The target is a bacterial DUF1643 domain-containing protein.

Target sequence: MKNSWIYFNTLDNKARFVLGKKGKKTLLCIGTNPSTATPSKLDNTLKTVKRFSKDLEYDSWIMLNIYPQRATNPNNLDQKINNNYHKENLKYIAKILKNKSIFRW

Starting nanobody, numbered sequentially along the chain: QVQLVESGGGLVQVGGSLRLSCVVSGSITSGNSMGWYRQAPGKRREMVADIYGNDGINYAGSVKGRFTISRDNAKKTSYLQMNNVKPEDTGVYYCRLDSLDDYWGQGTQVTVSS

Modelled complex:
Amino acid sequence: MKNSWIYFNTLDNKARFVLGKKGKKTLLCIGTNPSTATPSKLDNTLKTVKRFSKDLEYDSWIMLNIYPQRATNPNNLDQKINNNYHKENLKYIAKILKNKSIFRW
Amino acid sequence: QVQLVESGGGLVQVGGSLRLSCVVSGSITSGNSMGWYRQAPGKRREMVADIYGNDGINYAGSVKGRFTISRDNAKKTSYLQMNNVKPEDTGVYYCRLDSLDDYWGQGTQVTVSS
């Protein structure tokens, strides 16, 4: 069974709201903020999440974040919260948690 | 207000090539994944290709090796290059933008003649 990617980022790729695979039994993970991972190149954290989902017999995984700004080192995050990033991030979290209507058909 | 406009459809001979384009008008802040879907008469709409940001790509098995999806983020445009087309590729091709809301184009007809 082939699971499709779910990926929501800003057009300039400075923020990522969601990255994962769609499925019926999804491991949901929450991090502080995203680093470099994309669908084509997972970072070490998401490789670990993917491995955990398989070991725990989930067919998919989704990574969310408390704050969506990409930074490999959290100390490089902006000192002030970007209000638009925060609001958009909450909308995507709500979208993911709304199981029956996510990705509408 | 976001709209998707497909172009490039038409009549193409078996074994020929056709390039579809999809331009996004309006403003979005997120939802950077685009795709192409198709619907033949009497059949359900099916995925042809997805491109996730400027990064990961997924193809339906029936088109892998023949079709190529690409995008130009500066022009807010997605492309579907259709090579070596077959009669079963006939249908209406729809562009999709995956965002907070699902956005779909009106569709463009592709007809493969033998």

All structures and effects on binding described here are computed, not measured.

The first round tests Leu100→Phe in the binder's CDR3, which is predicted to bind worse. Leu100 lies against the target's helical Lys91 and Tyr92, and its backbone hydrogen-bonds to Lys95. The variant has no reliable placement, leaving the cause open, and the starting design remains the incumbent.

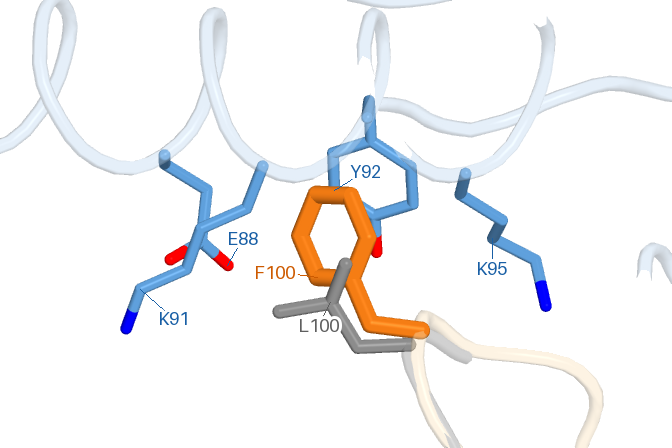
Leu100→Phe, overlaid on the earlier pose near target Lys91, Tyr92 and Lys95, with the old side chain gray, the new one orange and target residues blue. Throughout, dashed lines are the polar contacts of just the one model drawn; the discussion ignores those that don't recur across predictions.

Arg96→Pro + Asp98→Asn + Asp102→Ser, all in CDR3, is predicted to be damaging. In the incumbent, Arg96 sits near the like-charged target Lys22, Asp98 rests on target Phe8, and Asp102 grazes target Arg104. Removing a possible repulsion is not enough in this combination, whose binding mode is uncertain.

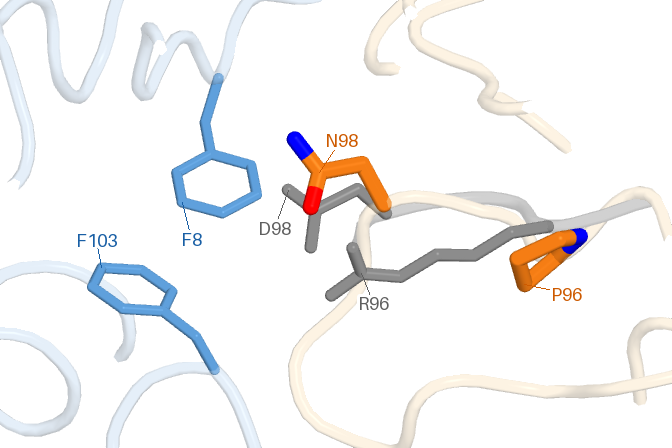
Arg96→Pro and Asp98→Asn, overlaid on the earlier pose near target Phe8 and Phe103.

Leu100→Trp is expected to reduce affinity. It puts the largest aromatic side chain where leucine meets target Lys91 and Tyr92, but the model cannot settle on a complex, so a clash cannot be established.

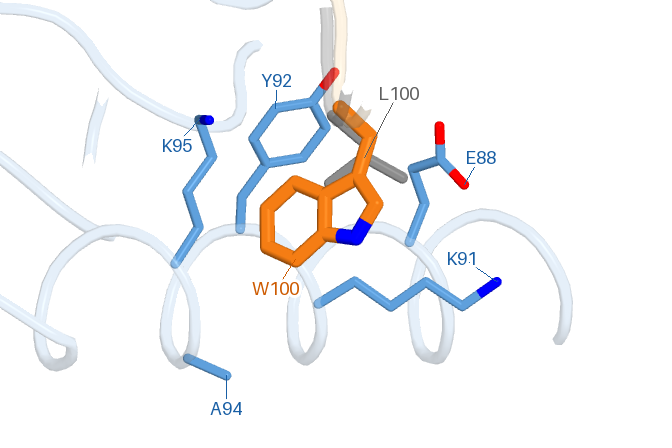
Leu100→Trp, overlaid on the earlier pose near target Lys91, Tyr92 and Lys95.

With Leu100→Tyr, the nanobody is predicted to bind worse. A ring and hydroxyl replace the aliphatic contact with the same target helix, and again no dependable pose emerges to explain the loss.

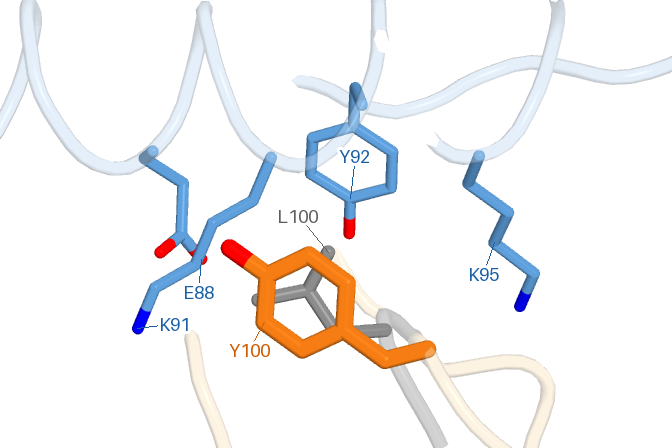
Leu100→Tyr beside target Glu88, Lys91, Tyr92 and Lys95.

Arg96→Asn + Leu100→Ile is predicted to destabilize the complex. The pair removes the charge near target Lys22 and moves the branch point of the side chain facing target Tyr92. Neither new residue can be placed reliably or blamed alone.

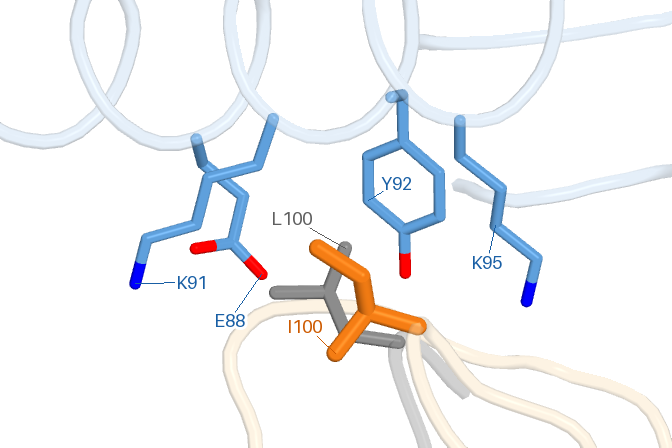
Leu100→Ile beside target Lys91, Tyr92 and Lys95.

The next round, Ile28→Asp + Tyr52→Phe + Asn58→Asp, is expected to lower affinity. Binder Ile28 in CDR1 touches target Leu11, a greasy partner ill suited to a carboxylate. In CDR2, Tyr52 lies against target Trp5, Tyr7 and Pro39 and hydrogen-bonds to the Trp5 backbone, while Asn58 has no steady partner. Losing the tyrosine hydroxyl may also matter, but the variant's pose is unresolved.

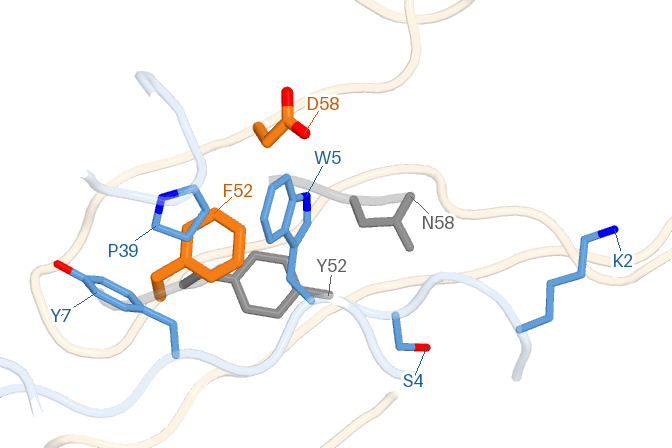
Tyr52→Phe and Asn58→Asp near target Lys2, Trp5, Tyr7 and Pro39.

Ile57→Thr in CDR2 is predicted to be advantageous and becomes the incumbent. Neither the isoleucine nor the smaller, more polar threonine makes lasting contact with the target, so the contacts do not explain the gain.

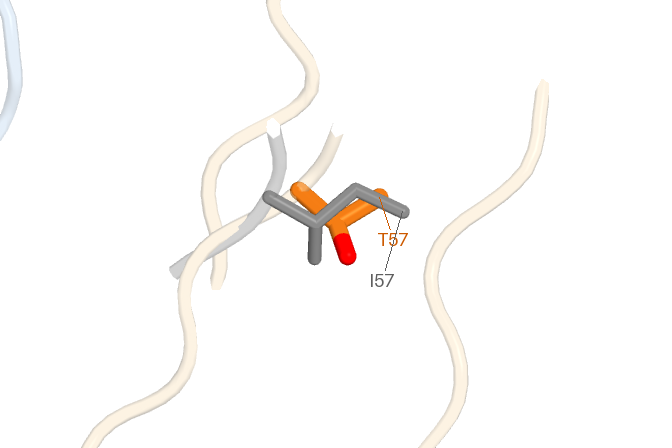
Ile57→Thr, with no target residue close enough to be drawn.

Ser33→Asn + Asp50→Tyr + Leu100→Phe is predicted to bind better, and all three swaps are carried forward. Asn33 in CDR1 keeps serine's hydrogen bond to the target Tyr7 backbone. In CDR2, Tyr50 rests on target Asn3, whereas aspartate only brushed Ser4. Phe100 extends leucine's side-chain contacts to target Lys95, plausibly because a flat ring suits the hydrocarbon stems of lysines.

Elsewhere, binder Tyr52 gains a hydrogen bond to target Asn3 and binder Asn32 bonds to the target Asn9 backbone, while CDR1 gives up some contact with target Leu11, Phe17 and Glu88. Phe100 was unfavorable alone in the starting design, so either its value depends on context or the other swaps outweigh it.

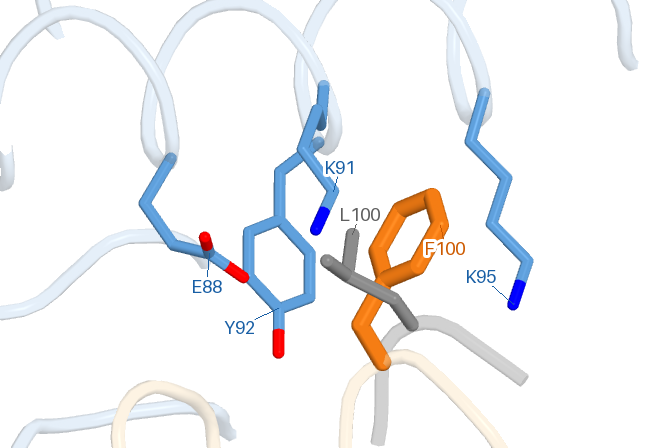
Leu100→Phe beside target Glu88, Lys91, Tyr92 and Lys95.

Tyr52→Lys is predicted to be severely damaging. The binder's tyrosine hydrogen-bonds to target Asn3 and lies against Trp5 and Tyr7. A flexible, charged chain probably cannot replace that broad polar ring, although the variant yields no trustworthy pose.

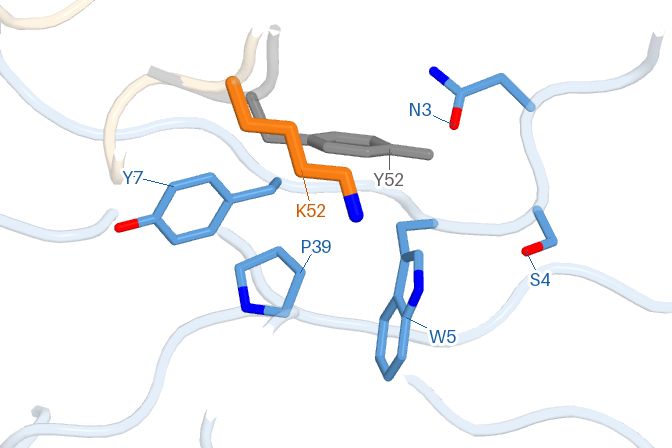
Tyr52→Lys, overlaid on the earlier pose near target Asn3, Trp5 and Tyr7.

A large drop in affinity is expected for Asn33→Ser + Tyr50→Gly, and the complex is poorly defined. Serine has already proved able to bond to the target Tyr7 backbone, whereas glycine removes the whole ring that met target Asn3. That makes binder position 50 the likelier cause, though the round does not isolate it.

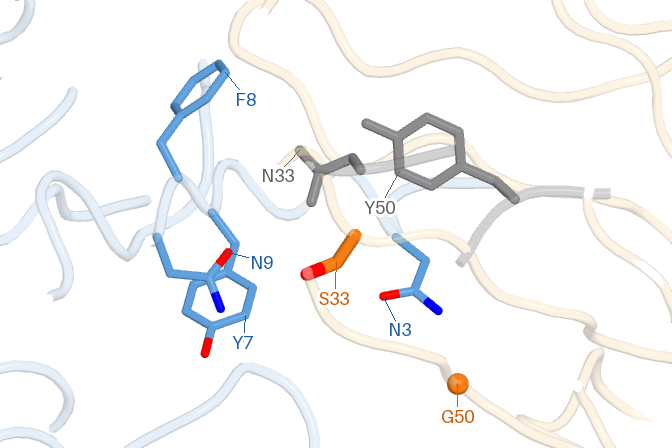
Asn33→Ser and Tyr50→Gly near target Asn3, Tyr7, Phe8 and Asn9.

Asp55→His + Phe100→Tyr is predicted to stabilize the complex and becomes the incumbent. Asp55 in CDR2 hydrogen-bonded to the target loop at Thr38 and Ser40, whereas His55 has no steady partner. Tyr100 still lies along target Lys91, Tyr92 and Lys95, keeping the backbone bond to Tyr92 but not that to Lys95.

Binder Asn33 now touches target Phe8, binder Asn54 touches target Tyr7, and binder Tyr52 bonds to the target Trp5 backbone. Meanwhile binder Tyr50 leaves target Asn3, and Asn54 loses a bond to the target Leu11 backbone. A closer fit along the target's strand may offset the losses, but neither swap can be credited alone.

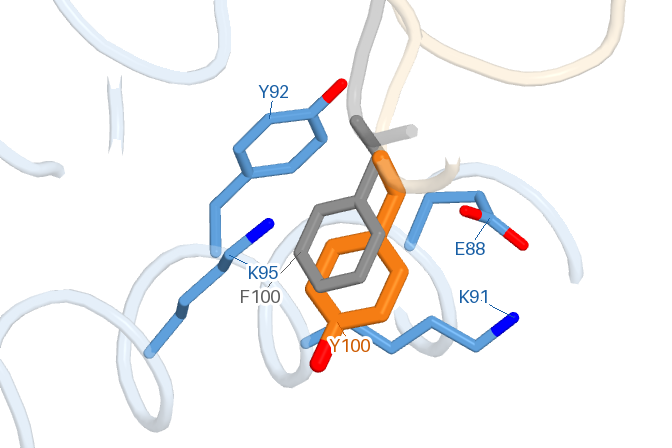
Phe100→Tyr beside target Lys91, Tyr92 and Lys95.

Tyr59→Phe in CDR2 is predicted to bind worse. Neither ring contacts the target steadily, yet binder Ser30 loses its hydrogen bond to target Tyr92. The effect appears indirect, and the contacts do not show how it arises.

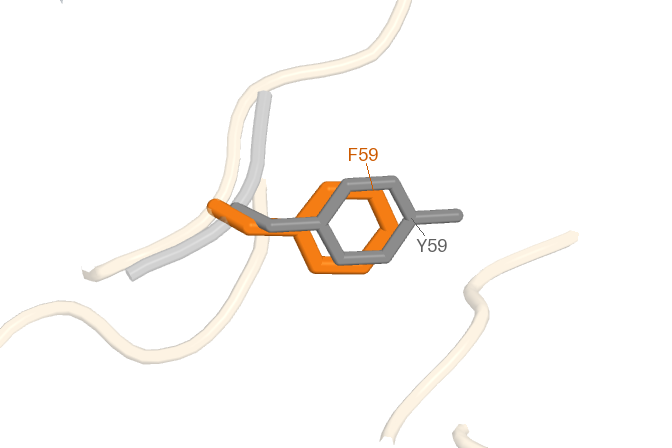
Tyr59→Phe, with no target residue within drawing range.

Thr29→Tyr + Asn54→Thr + Tyr100→Phe is expected to reduce affinity sharply. In CDR1, Tyr29 trades a backbone bond to target Asn84 for contact with Asn84 and Glu88. Thr54 loses asparagine's contacts with target Tyr7, Thr38 and Pro39, while Phe100 stays on the helix, its backbone bond moving from target Tyr92 to Lys95. The pose shifts, breaking the bonds from binder Gly31 to target Tyr92 and from binder Asn32 to target Asn9. New CDR1 contacts with target Leu11, Phe17 and Tyr92 apparently do not compensate.

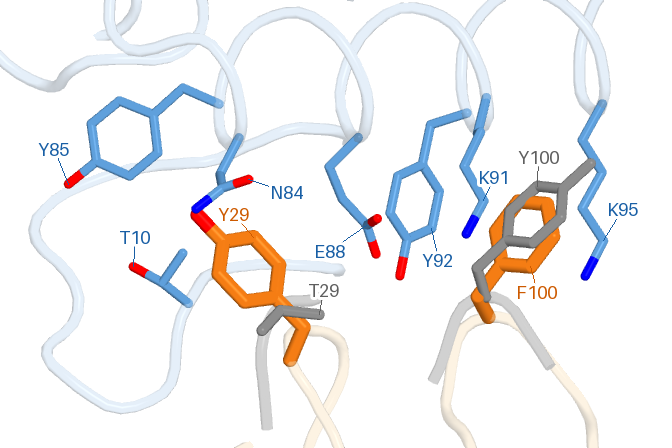
Thr29→Tyr and Tyr100→Phe near target Asn84, Glu88, Lys91, Tyr92 and Lys95.

For Tyr52→Trp + Asn54→Asp + Tyr100→Leu, the prediction is much worse binding. Trp52 still meets target Trp5 and Tyr7 but lacks tyrosine's bonds to Asn3 and the Trp5 backbone. Asp54 hydrogen-bonds to target Tyr7 but leaves Thr38 and Pro39. Leu100 loses target Lys95 and the backbone bond to Tyr92. The binder shifts, and these losses may add up.

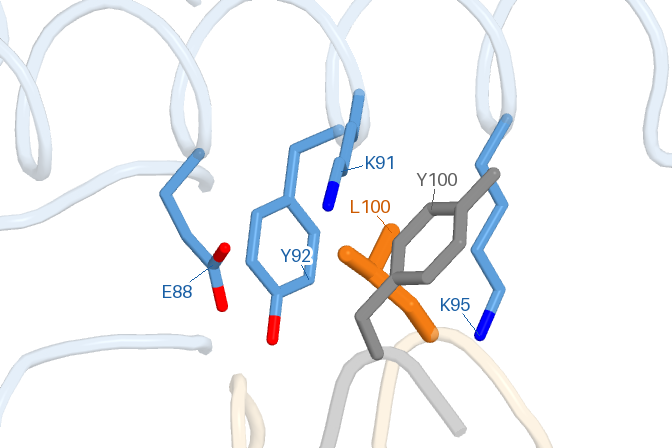
Tyr100→Leu beside target Lys91, Tyr92 and Lys95.

Tyr59→Leu is predicted to be strongly damaging, with no credible docking arrangement. Binder Tyr59 has no steady target contact to lose. Together with the phenylalanine result, this suggests that its ring and hydroxyl both support the nanobody's own structure.

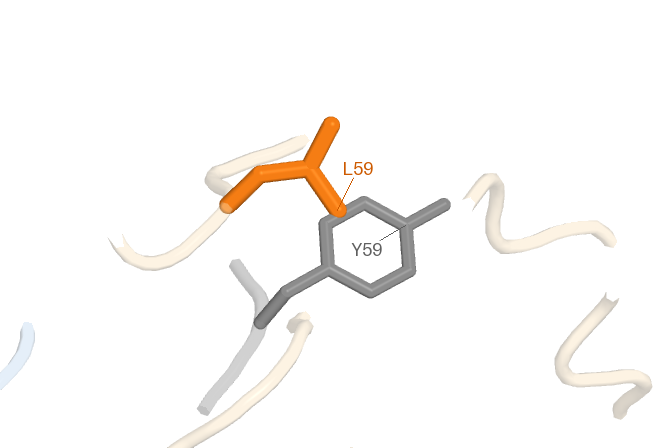
Tyr59→Leu, with no target residue near enough to show.

Arg96→Tyr is predicted to destabilize the complex. In this incumbent, Arg96 hydrogen-bonds to the target Arg104 backbone, whereas tyrosine finds no steady partner. The pose moves, giving binder Asp98 a salt bridge and binder Ser99 a backbone bond to target Lys95. However, binder Ser30 loses its bond to target Tyr92, and binder Asn32 its bond to the target Asn9 backbone. Arginine's long reach may help hold the original arrangement.

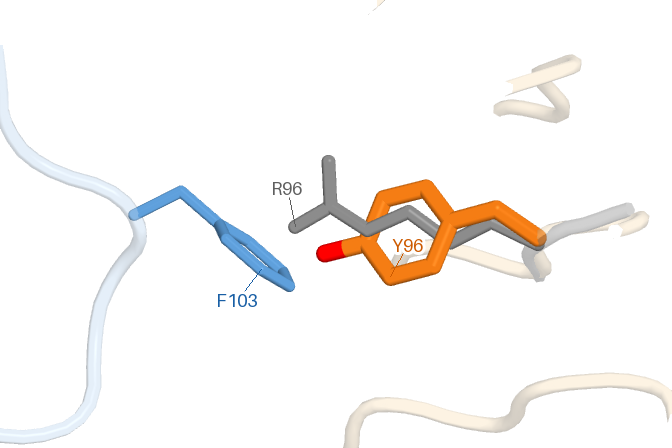
Arg96→Tyr near target Phe103, with the old binder overlaid on the new pose.

Tyr50→Val + Asn54→Tyr is expected to reduce affinity greatly. Binder Tyr50 now rests on target Trp105, and binder Asn54 fits against target Tyr7, Thr38 and Pro39. Valine may be too short and tyrosine too bulky for these sites, but no firm pose is available to confirm either.

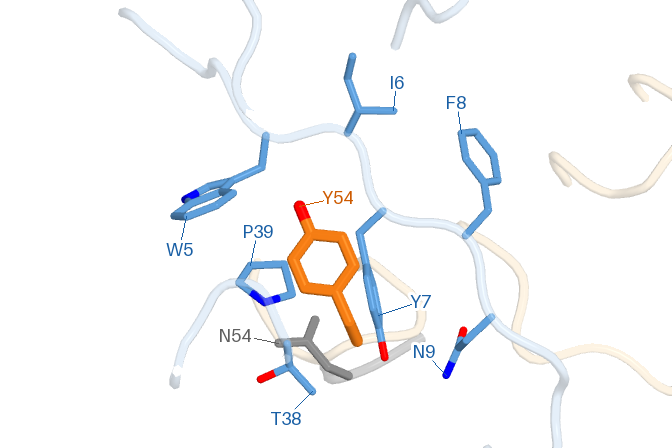
Asn54→Tyr, overlaid on the earlier pose near target Tyr7, Thr38 and Pro39.

With Gly31→Phe in CDR1, binding is predicted to be far worse. Glycine's backbone hydrogen-bonds to target Tyr92, whereas phenylalanine merely skims target Asn9. The binder shifts, its Asn32 losing bonds to target Asn9 and Thr10 and its Tyr52 losing contact with target Trp5, although its Ser99 gains a backbone bond to target Lys95. The loop's close approach probably leaves no room for a ring.

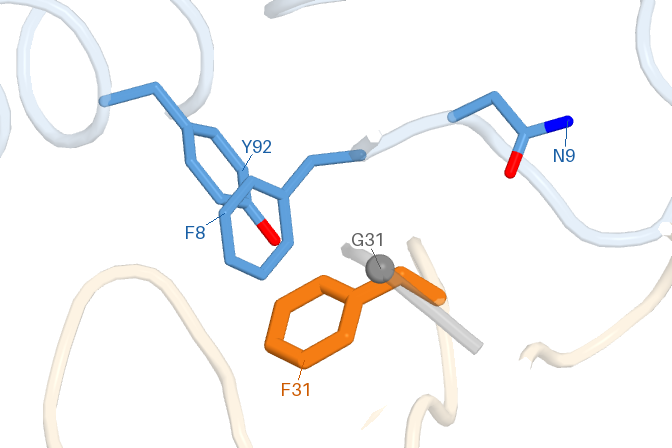
Gly31→Phe near target Phe8, Asn9 and Tyr92.

Tyr50→Phe + Tyr52→Phe + Tyr59→His is predicted to be highly damaging, and the variant cannot be positioned with confidence. The binder loses the hydroxyls from the ring on target Trp105 and from the ring that bonds to target Asn3 and Trp5. It also loses Tyr59, already shown to be sensitive, so the contributions cannot be separated.

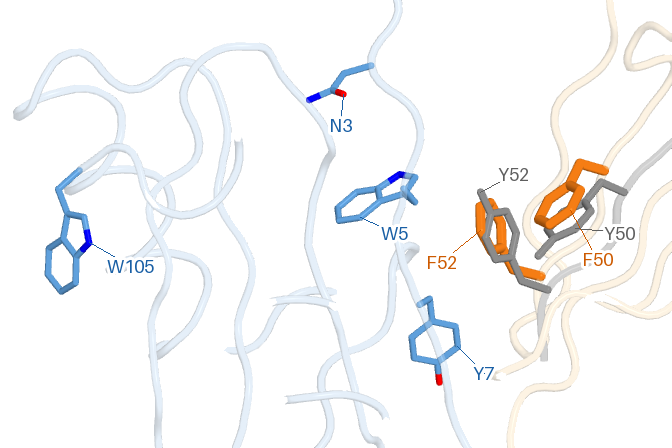
Tyr50→Phe and Tyr52→Phe near target Asn3, Trp5, Tyr7 and Trp105.

The best design overall carries Ser33→Asn + Asp50→Tyr + Asp55→His + Ile57→Thr + Leu100→Tyr. It is predicted to bind far better than the start, with moderate confidence in its interface.

Final sequence: QVQLVESGGGLVQVGGSLRLSCVVSGSITSGNNMGWYRQAPGKRREMVAYIYGNHGTNYAGSVKGRFTISRDNAKKTSYLQMNNVKPEDTGVYYCRLDSYDDYWGQGTQVTVSS

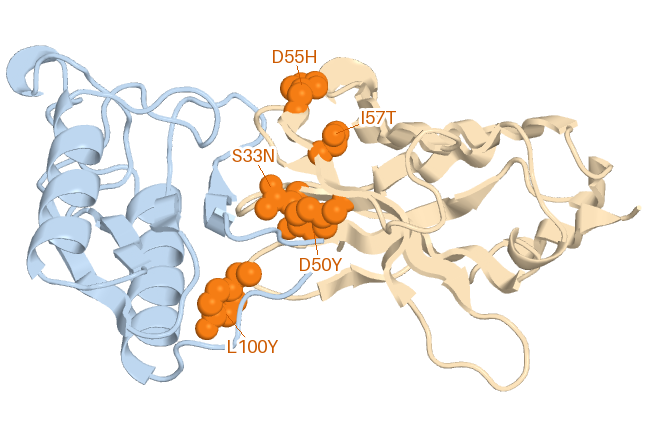
The final complex, with the target pale blue, the binder pale orange and side chains that differ from the start as orange spheres.

The predictions favor a binder with a compact, polar CDR1 spanning the target's strand and helix. Binder Ser30 and Gly31 hydrogen-bond to target Tyr92, and Ser30 also to Glu88, while binder Asn32 and Asn33 bond along target Tyr7, Asn9 and Thr10. In CDR2, they favor Tyr52, with both ring and hydroxyl, against target Asn3, Trp5 and Tyr7, and the small amide of Asn54 beside target Thr38 and Pro39. The aromatic Tyr50 joins framework Tyr37 and Met47 around target Trp105.

In CDR3, the favored arrangement has Arg96 reaching the target Arg104 backbone, Asp98 on target Phe8, and Tyr100 along target Lys91, Tyr92 and Lys95. Rings at position 100 succeed only alongside other swaps, and the preferences at 33, 50, 54 and 55 also rest on combined changes. Binder Thr57 and Tyr59 are favored without steady target contact. The predictions argue against bulk at position 31, small residues at 50, and replacing Tyr52, Tyr59 or Arg96, and against new contacts that come at the cost of CDR1's hydrogen bonds to target Asn9 and Tyr92.